Student: The target is a cupin type-1 domain-containing protein from Bacillales.

Target sequence: MTRHVYHPRKQAERIAGLGVANVSSLELPLLQGMMMSEIHLERGKGLSPHSHPDTDELCYVIHGEISYFLVDPHTHQNLVYQLVPGQVIHAPIDWCHWITALTPGTILLLIYNTERPHQMDIAPVWAYTLTGPEALQCNSTIAKPHSKALIAPVPLHKKMESDASDEPMPAPPLLMTGYPNNKTTRSR

Starting binder: MSERTRNIMRELARLARENGLLSVLVYNEETDRLKVYLGKTGEDGVNNSALVKLDLRKLTLEEMIERVREGIEEVLEMHRRDEEARR

Every structure and every verdict on binding here comes from computed predictions, not from measurement.

What does the binder change G45I do?

Tutor: The predicted effect is strongly negative. In the starting design, G45 sits in the binder's third strand and makes a backbone hydrogen bond with target S48. With isoleucine there, no reliable binding arrangement emerges. Glycine has no side chain, so it probably permits a close approach that a branched residue blocks. The starting design remains the incumbent.

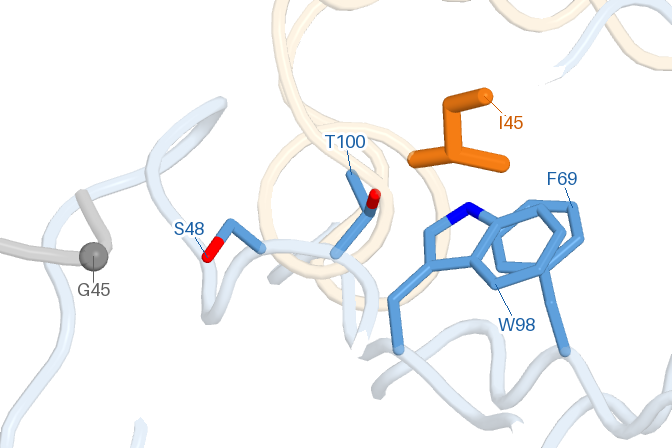
G45I on the incumbent's pose near target S48, F69, W98 and T100, with the old residue gray, the new one orange and the target's residues blue. Only one of the repeated predictions is pictured each time, with dashes for its possible hydrogen bonds; the text counts only contacts that most of the models share.

Student: What about R17V?

Tutor: Predicted binding is essentially unchanged, so the incumbent stays. Neither arginine nor valine keeps a steady hold on the target from this spot in the first helix. The binder shifts and its Y37 loses a hydrogen bond and packing with target S67, apparently at little cost.

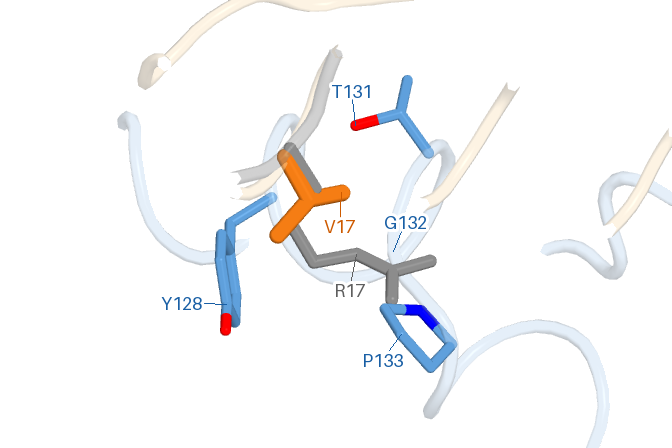
R17V, with the incumbent overlaid on the mutant's pose, near target Y128, T131 and P133.

Student: How does G45W fare?

Tutor: The modelled interface deteriorates sharply. Where glycine bonds to the backbone of target S48, the mutant has to house the largest side chain of all, and it cannot be placed with confidence. The indole ring likely has no room between the two proteins.

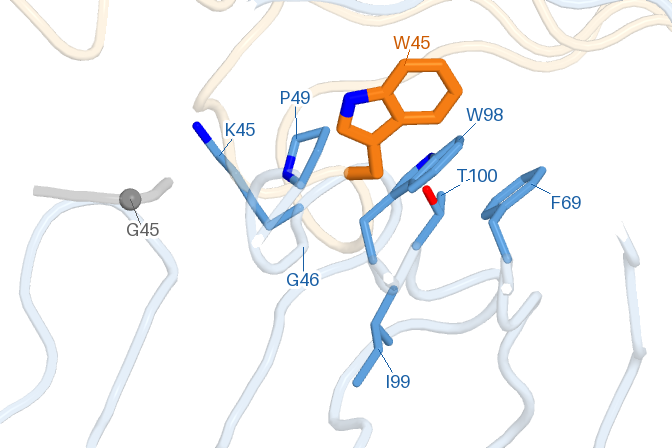
G45W on the incumbent's pose, among target G46, P49, F69, W98 and T100.

Student: And R6M, in the first helix?

Tutor: This mutant is expected to be a weaker binder. R6 forms a salt bridge with target E134, which uncharged methionine cannot replace, and the mutant's position on the target becomes uncertain. That charge pair may help orient the starting design.

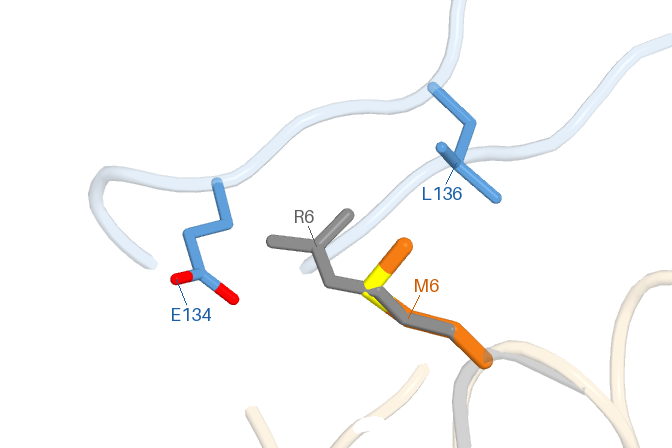
R6M on the incumbent's pose, beside target E134 and L136.

Student: What happens with A16T?

Tutor: The predicted effect is neutral, and the change is not kept. This first-helix position has no lasting target contact as alanine or threonine. As the pose adjusts, binder L22 meets target P124 and binder D82 meets the target's own A16, while binder Y37 loses its hydrogen bond to target S67.

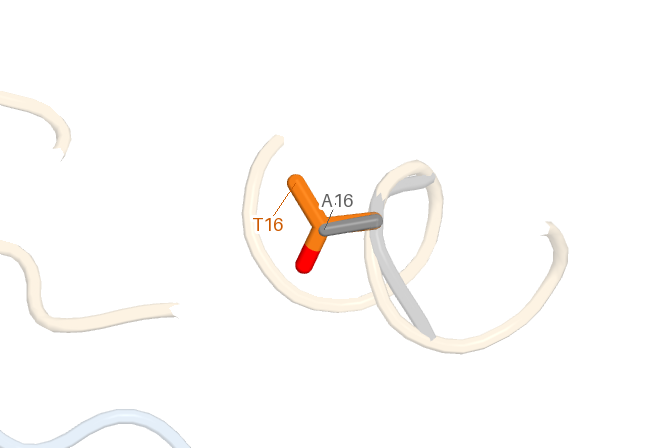
A16T, with the two binders overlaid and no target residue close enough to draw.

Student: What is the outcome for G45Y?

Tutor: It is expected to be a far weaker binder. The backbone pairing of G45 with target S48 gives way to a complex with no dependable arrangement. Isoleucine, tryptophan and tyrosine all behave alike here, which suggests that bulk is the problem, whether aliphatic or aromatic.

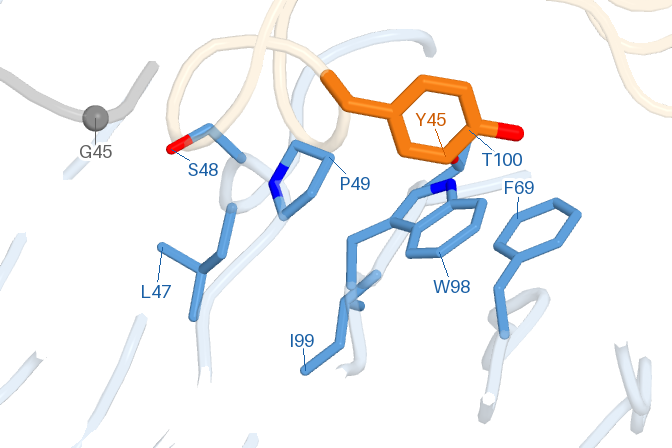
G45Y on the incumbent's pose, near target S48, P49, F69 and W98.

Student: What does V46K do, one position along?

Tutor: Its predicted effect is heavily negative. Binder V46 rests against target L18, a hydrophobic pairing, whereas the lysine mutant finds no convincing fit. A charged side chain probably suits that greasy neighbour poorly, and the strand also gives up a residue that favors its extended shape.

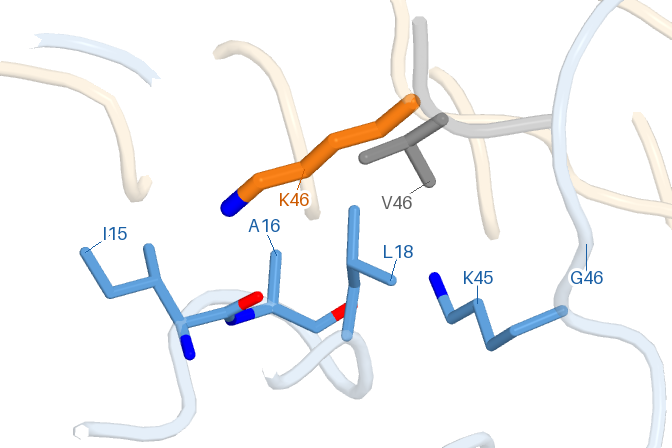
V46K on the incumbent's pose, near target I15, A16, L18 and K45.

Student: How about E18Y?

Tutor: The modelled interface holds about level. Binder position 18, in the first helix, does not steadily engage the target with either side chain. The pose moves and the hydrogen bond from binder Y37 to target S67 disappears, again without an evident penalty.

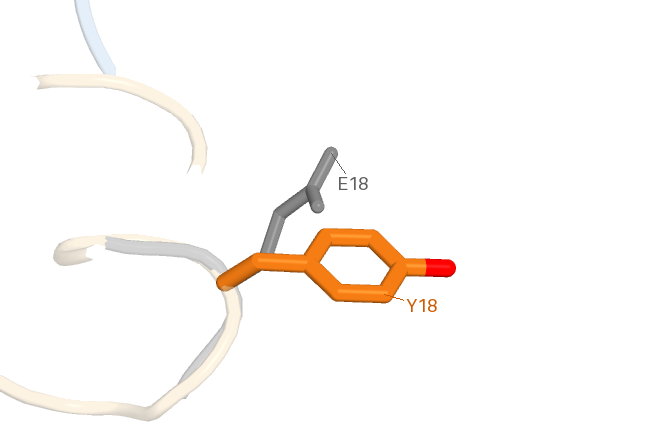
E18Y, with the two binders overlaid and no target residue within drawing range.

Student: And E18W?

Tutor: It is expected to bind about as well as the incumbent, which is still the starting design. The binder shifts, but tryptophan finds no stable partner, just as glutamate finds none. A large ring presumably adds little when the target is out of reach.

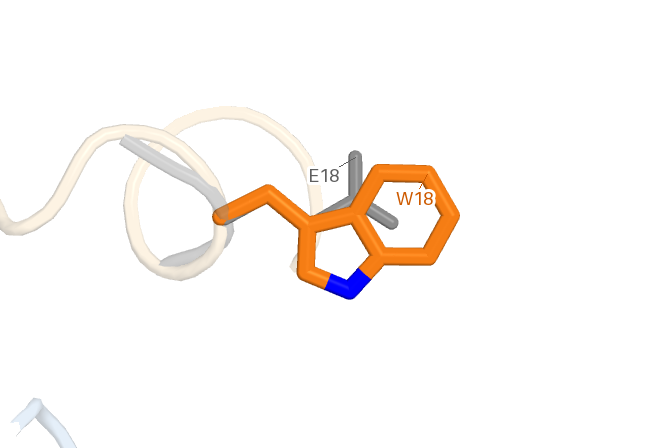
E18W, with the two binders overlaid and no target residue near enough to show.

Student: What comes of L22M, in the first strand?

Tutor: The modelled interface improves, and this mutant becomes the incumbent. Leucine lies against target W98; methionine keeps that contact and also reaches target P49. Its longer, flexible chain may follow these two rings more closely. The pose shifts too: binder D82 gains contact with target A16, binder V26 eases away from target V80, and binder Y37 lets go of target S67.

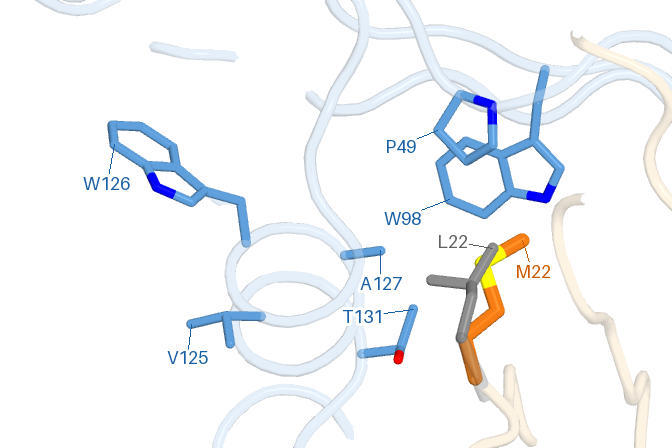
L22M beside target P49, W98, W126 and A127.

Student: With M22 in place, what does V26F do?

Tutor: The predicted effect is strongly negative. V26, also in the first strand, only grazes target V80 in the incumbent, and with phenylalanine the binder has no trustworthy placement. A light contact evidently need not mean there is room for a rigid aromatic ring.

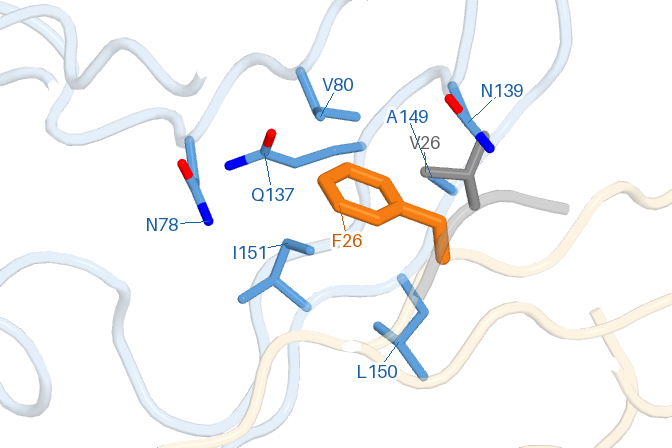
V26F with target N78, V80, Q137 and L150.

Student: What about M78V?

Tutor: This one is expected to be a much weaker binder. From the second helix, M78 leans on target G44 and K45, while the valine mutant cannot be docked with any certainty. Valine is probably too short to span that distance, and its branching is also less suited to a helix.

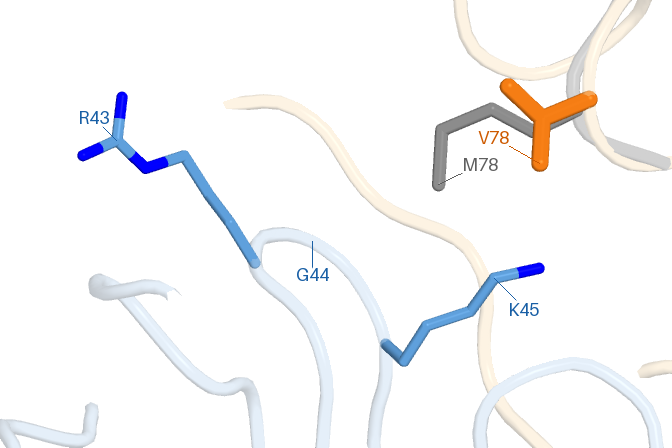
M78V on the incumbent's pose, next to target R43, G44 and K45.

Student: How does N47L turn out?

Tutor: The modelled interface improves greatly, making L22M+N47L the incumbent. In the third strand, binder N47 makes a backbone hydrogen bond with target G46 and touches target G46 and S48. Leucine preserves all of this and adds contact with the target's L47. Replacing a polar amide with a hydrocarbon plausibly gives a better hydrophobic fit beside the paired backbones. Elsewhere, binder V26 and Y37 settle back against target V80 and S67, respectively.

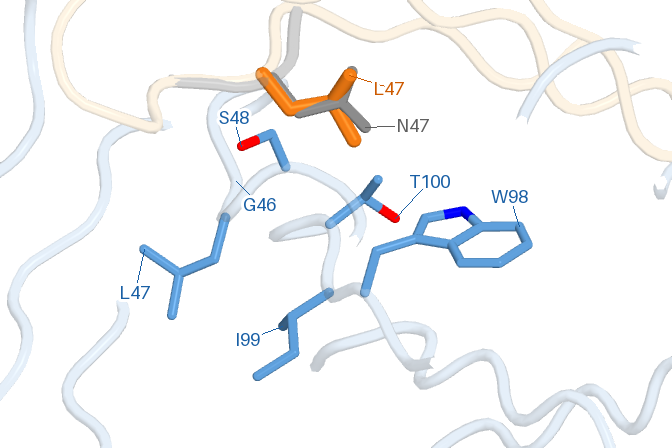
N47L alongside target G46, L47, S48 and W98.

Student: What if that leucine becomes alanine, L47A?

Tutor: The predicted effect is negative, so leucine stays. Alanine retains the backbone bond to target G46 and contact with target S48, but no longer nestles against target G46 and L47. In the shifted pose, binder V24 reaches target W98, and binder Y37 and S49 each trade some packing for a hydrogen bond, to target S67 and T100 respectively. These gains seem not to repay the loss of leucine's bulk.

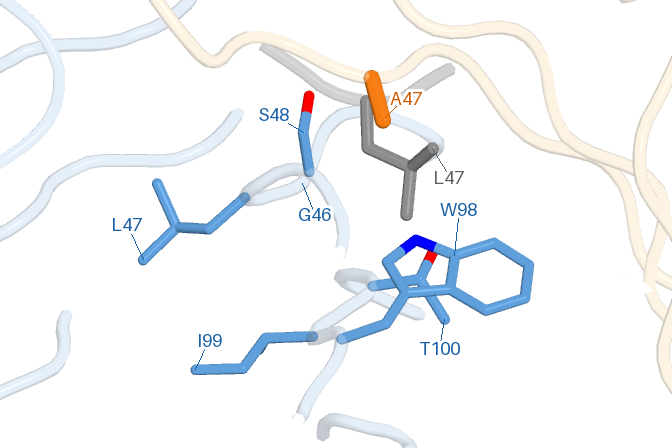
L47A alongside target G46, L47, S48 and T100.

Student: What does Y37H do, in the second strand?

Tutor: It is expected to be a stronger binder, and the incumbent is now L22M+N47L+Y37H. Tyrosine touches target S67, F69 and V80, while histidine keeps only F69. As the binder resettles, its M22 gains target A127, its V24 gains target W98 and its V46 gains target A16, although its G45 loses the backbone pairing with target S48. The smaller ring may help by letting other residues seat more snugly.

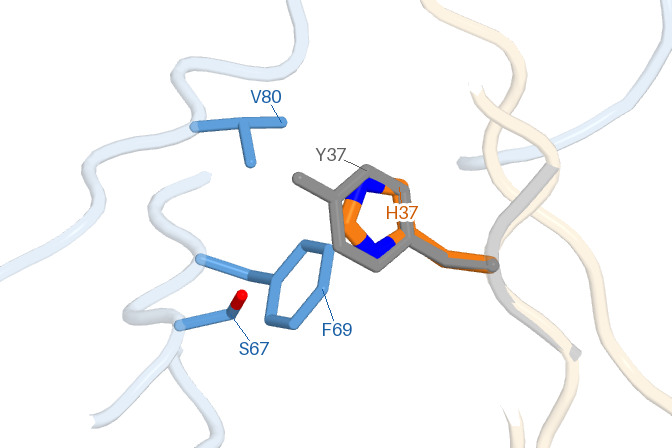
Y37H, with the earlier binder overlaid on the mutant's pose, near target S67, F69 and V80.

Student: And R17F?

Tutor: Predicted binding stays about the same, so R17 is retained. Arginine has no steady partner, whereas phenylalanine lies against target Y128 and P133. Meanwhile the pose moves and binder M22 loses target A127, so the gain and the loss may cancel.

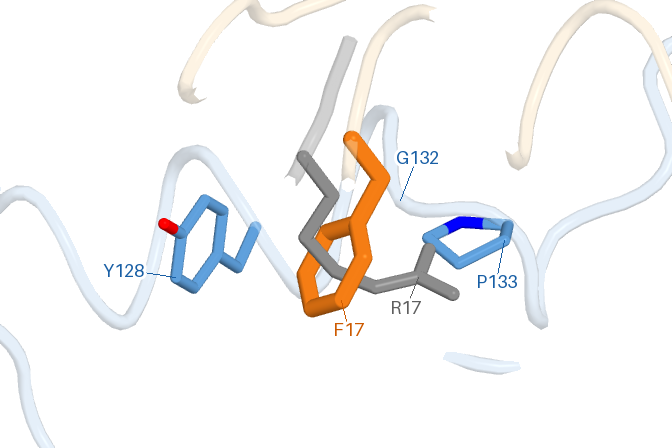
R17F near target Y128, G132 and P133.

Student: What happens with H37V?

Tutor: The modelled interface deteriorates severely, and histidine stays. Valine still touches target F69, as histidine does, but the binder shifts and its V24 parts from target W98. Those contacts hardly explain so large a drop. Taken with tyrosine, the result suggests that a compact ring suits this position, and that smaller is not always better.

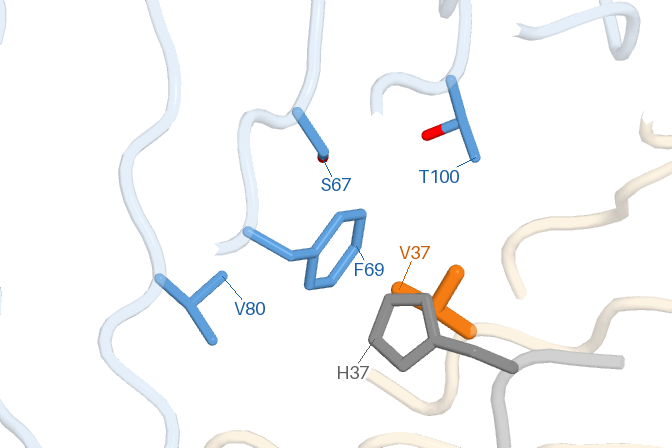
H37V near target S67, F69, V80 and T100.

Student: Which design comes out best overall?

Tutor: L22M+N47L+Y37H, which has a confidently modelled interface and is expected to be a far stronger binder than the start.

Its sequence: MSERTRNIMRELARLARENGLMSVLVYNEETDRLKVHLGKTGEDGVLNSALVKLDLRKLTLEEMIERVREGIEEVLEMHRRDEEARR

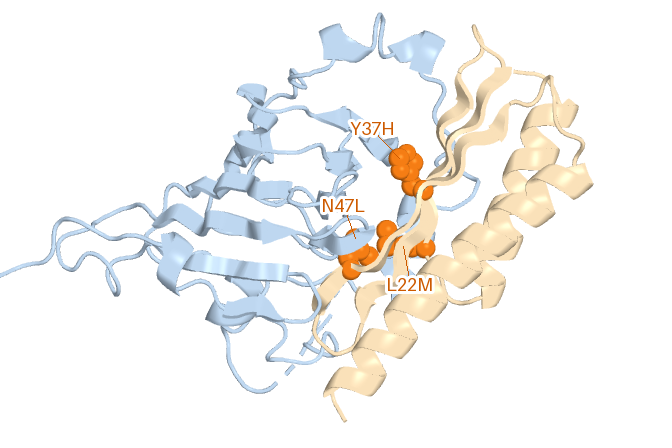
The whole final complex, with the target pale blue, the binder pale orange and the side chains of L22M+N47L+Y37H as orange spheres.

Student: So what does this target want from a binder?

Tutor: The predictions favor a binder strand paired with the target's backbone, with binder L47 bonded to target G46 and binder S49 to target G44. Along that strand they favor glycine at 45, a hydrophobic valine at 46 facing target A16 and L18, and leucine at 47 against the target's L47.

Beside it, they favor well-sized side chains over target P49, F69, V80 and W98: flexible methionine at binder position 22, valines at 24 and 26, and histidine's small ring at 37. Target K45 is held by packing from the binder's long M78, a hydrogen bond from its N48 and a salt bridge from its D82, though no mutant tests those last two.

The things to avoid on the binder are bulk at 45, lysine at 46, phenylalanine at 26, and short side chains at 37, 47 or 78. Keeping R6 is also favored in the starting design, although its salt bridge is absent from the final model. The changes tried at binder positions 16 to 18 bring no predicted benefit.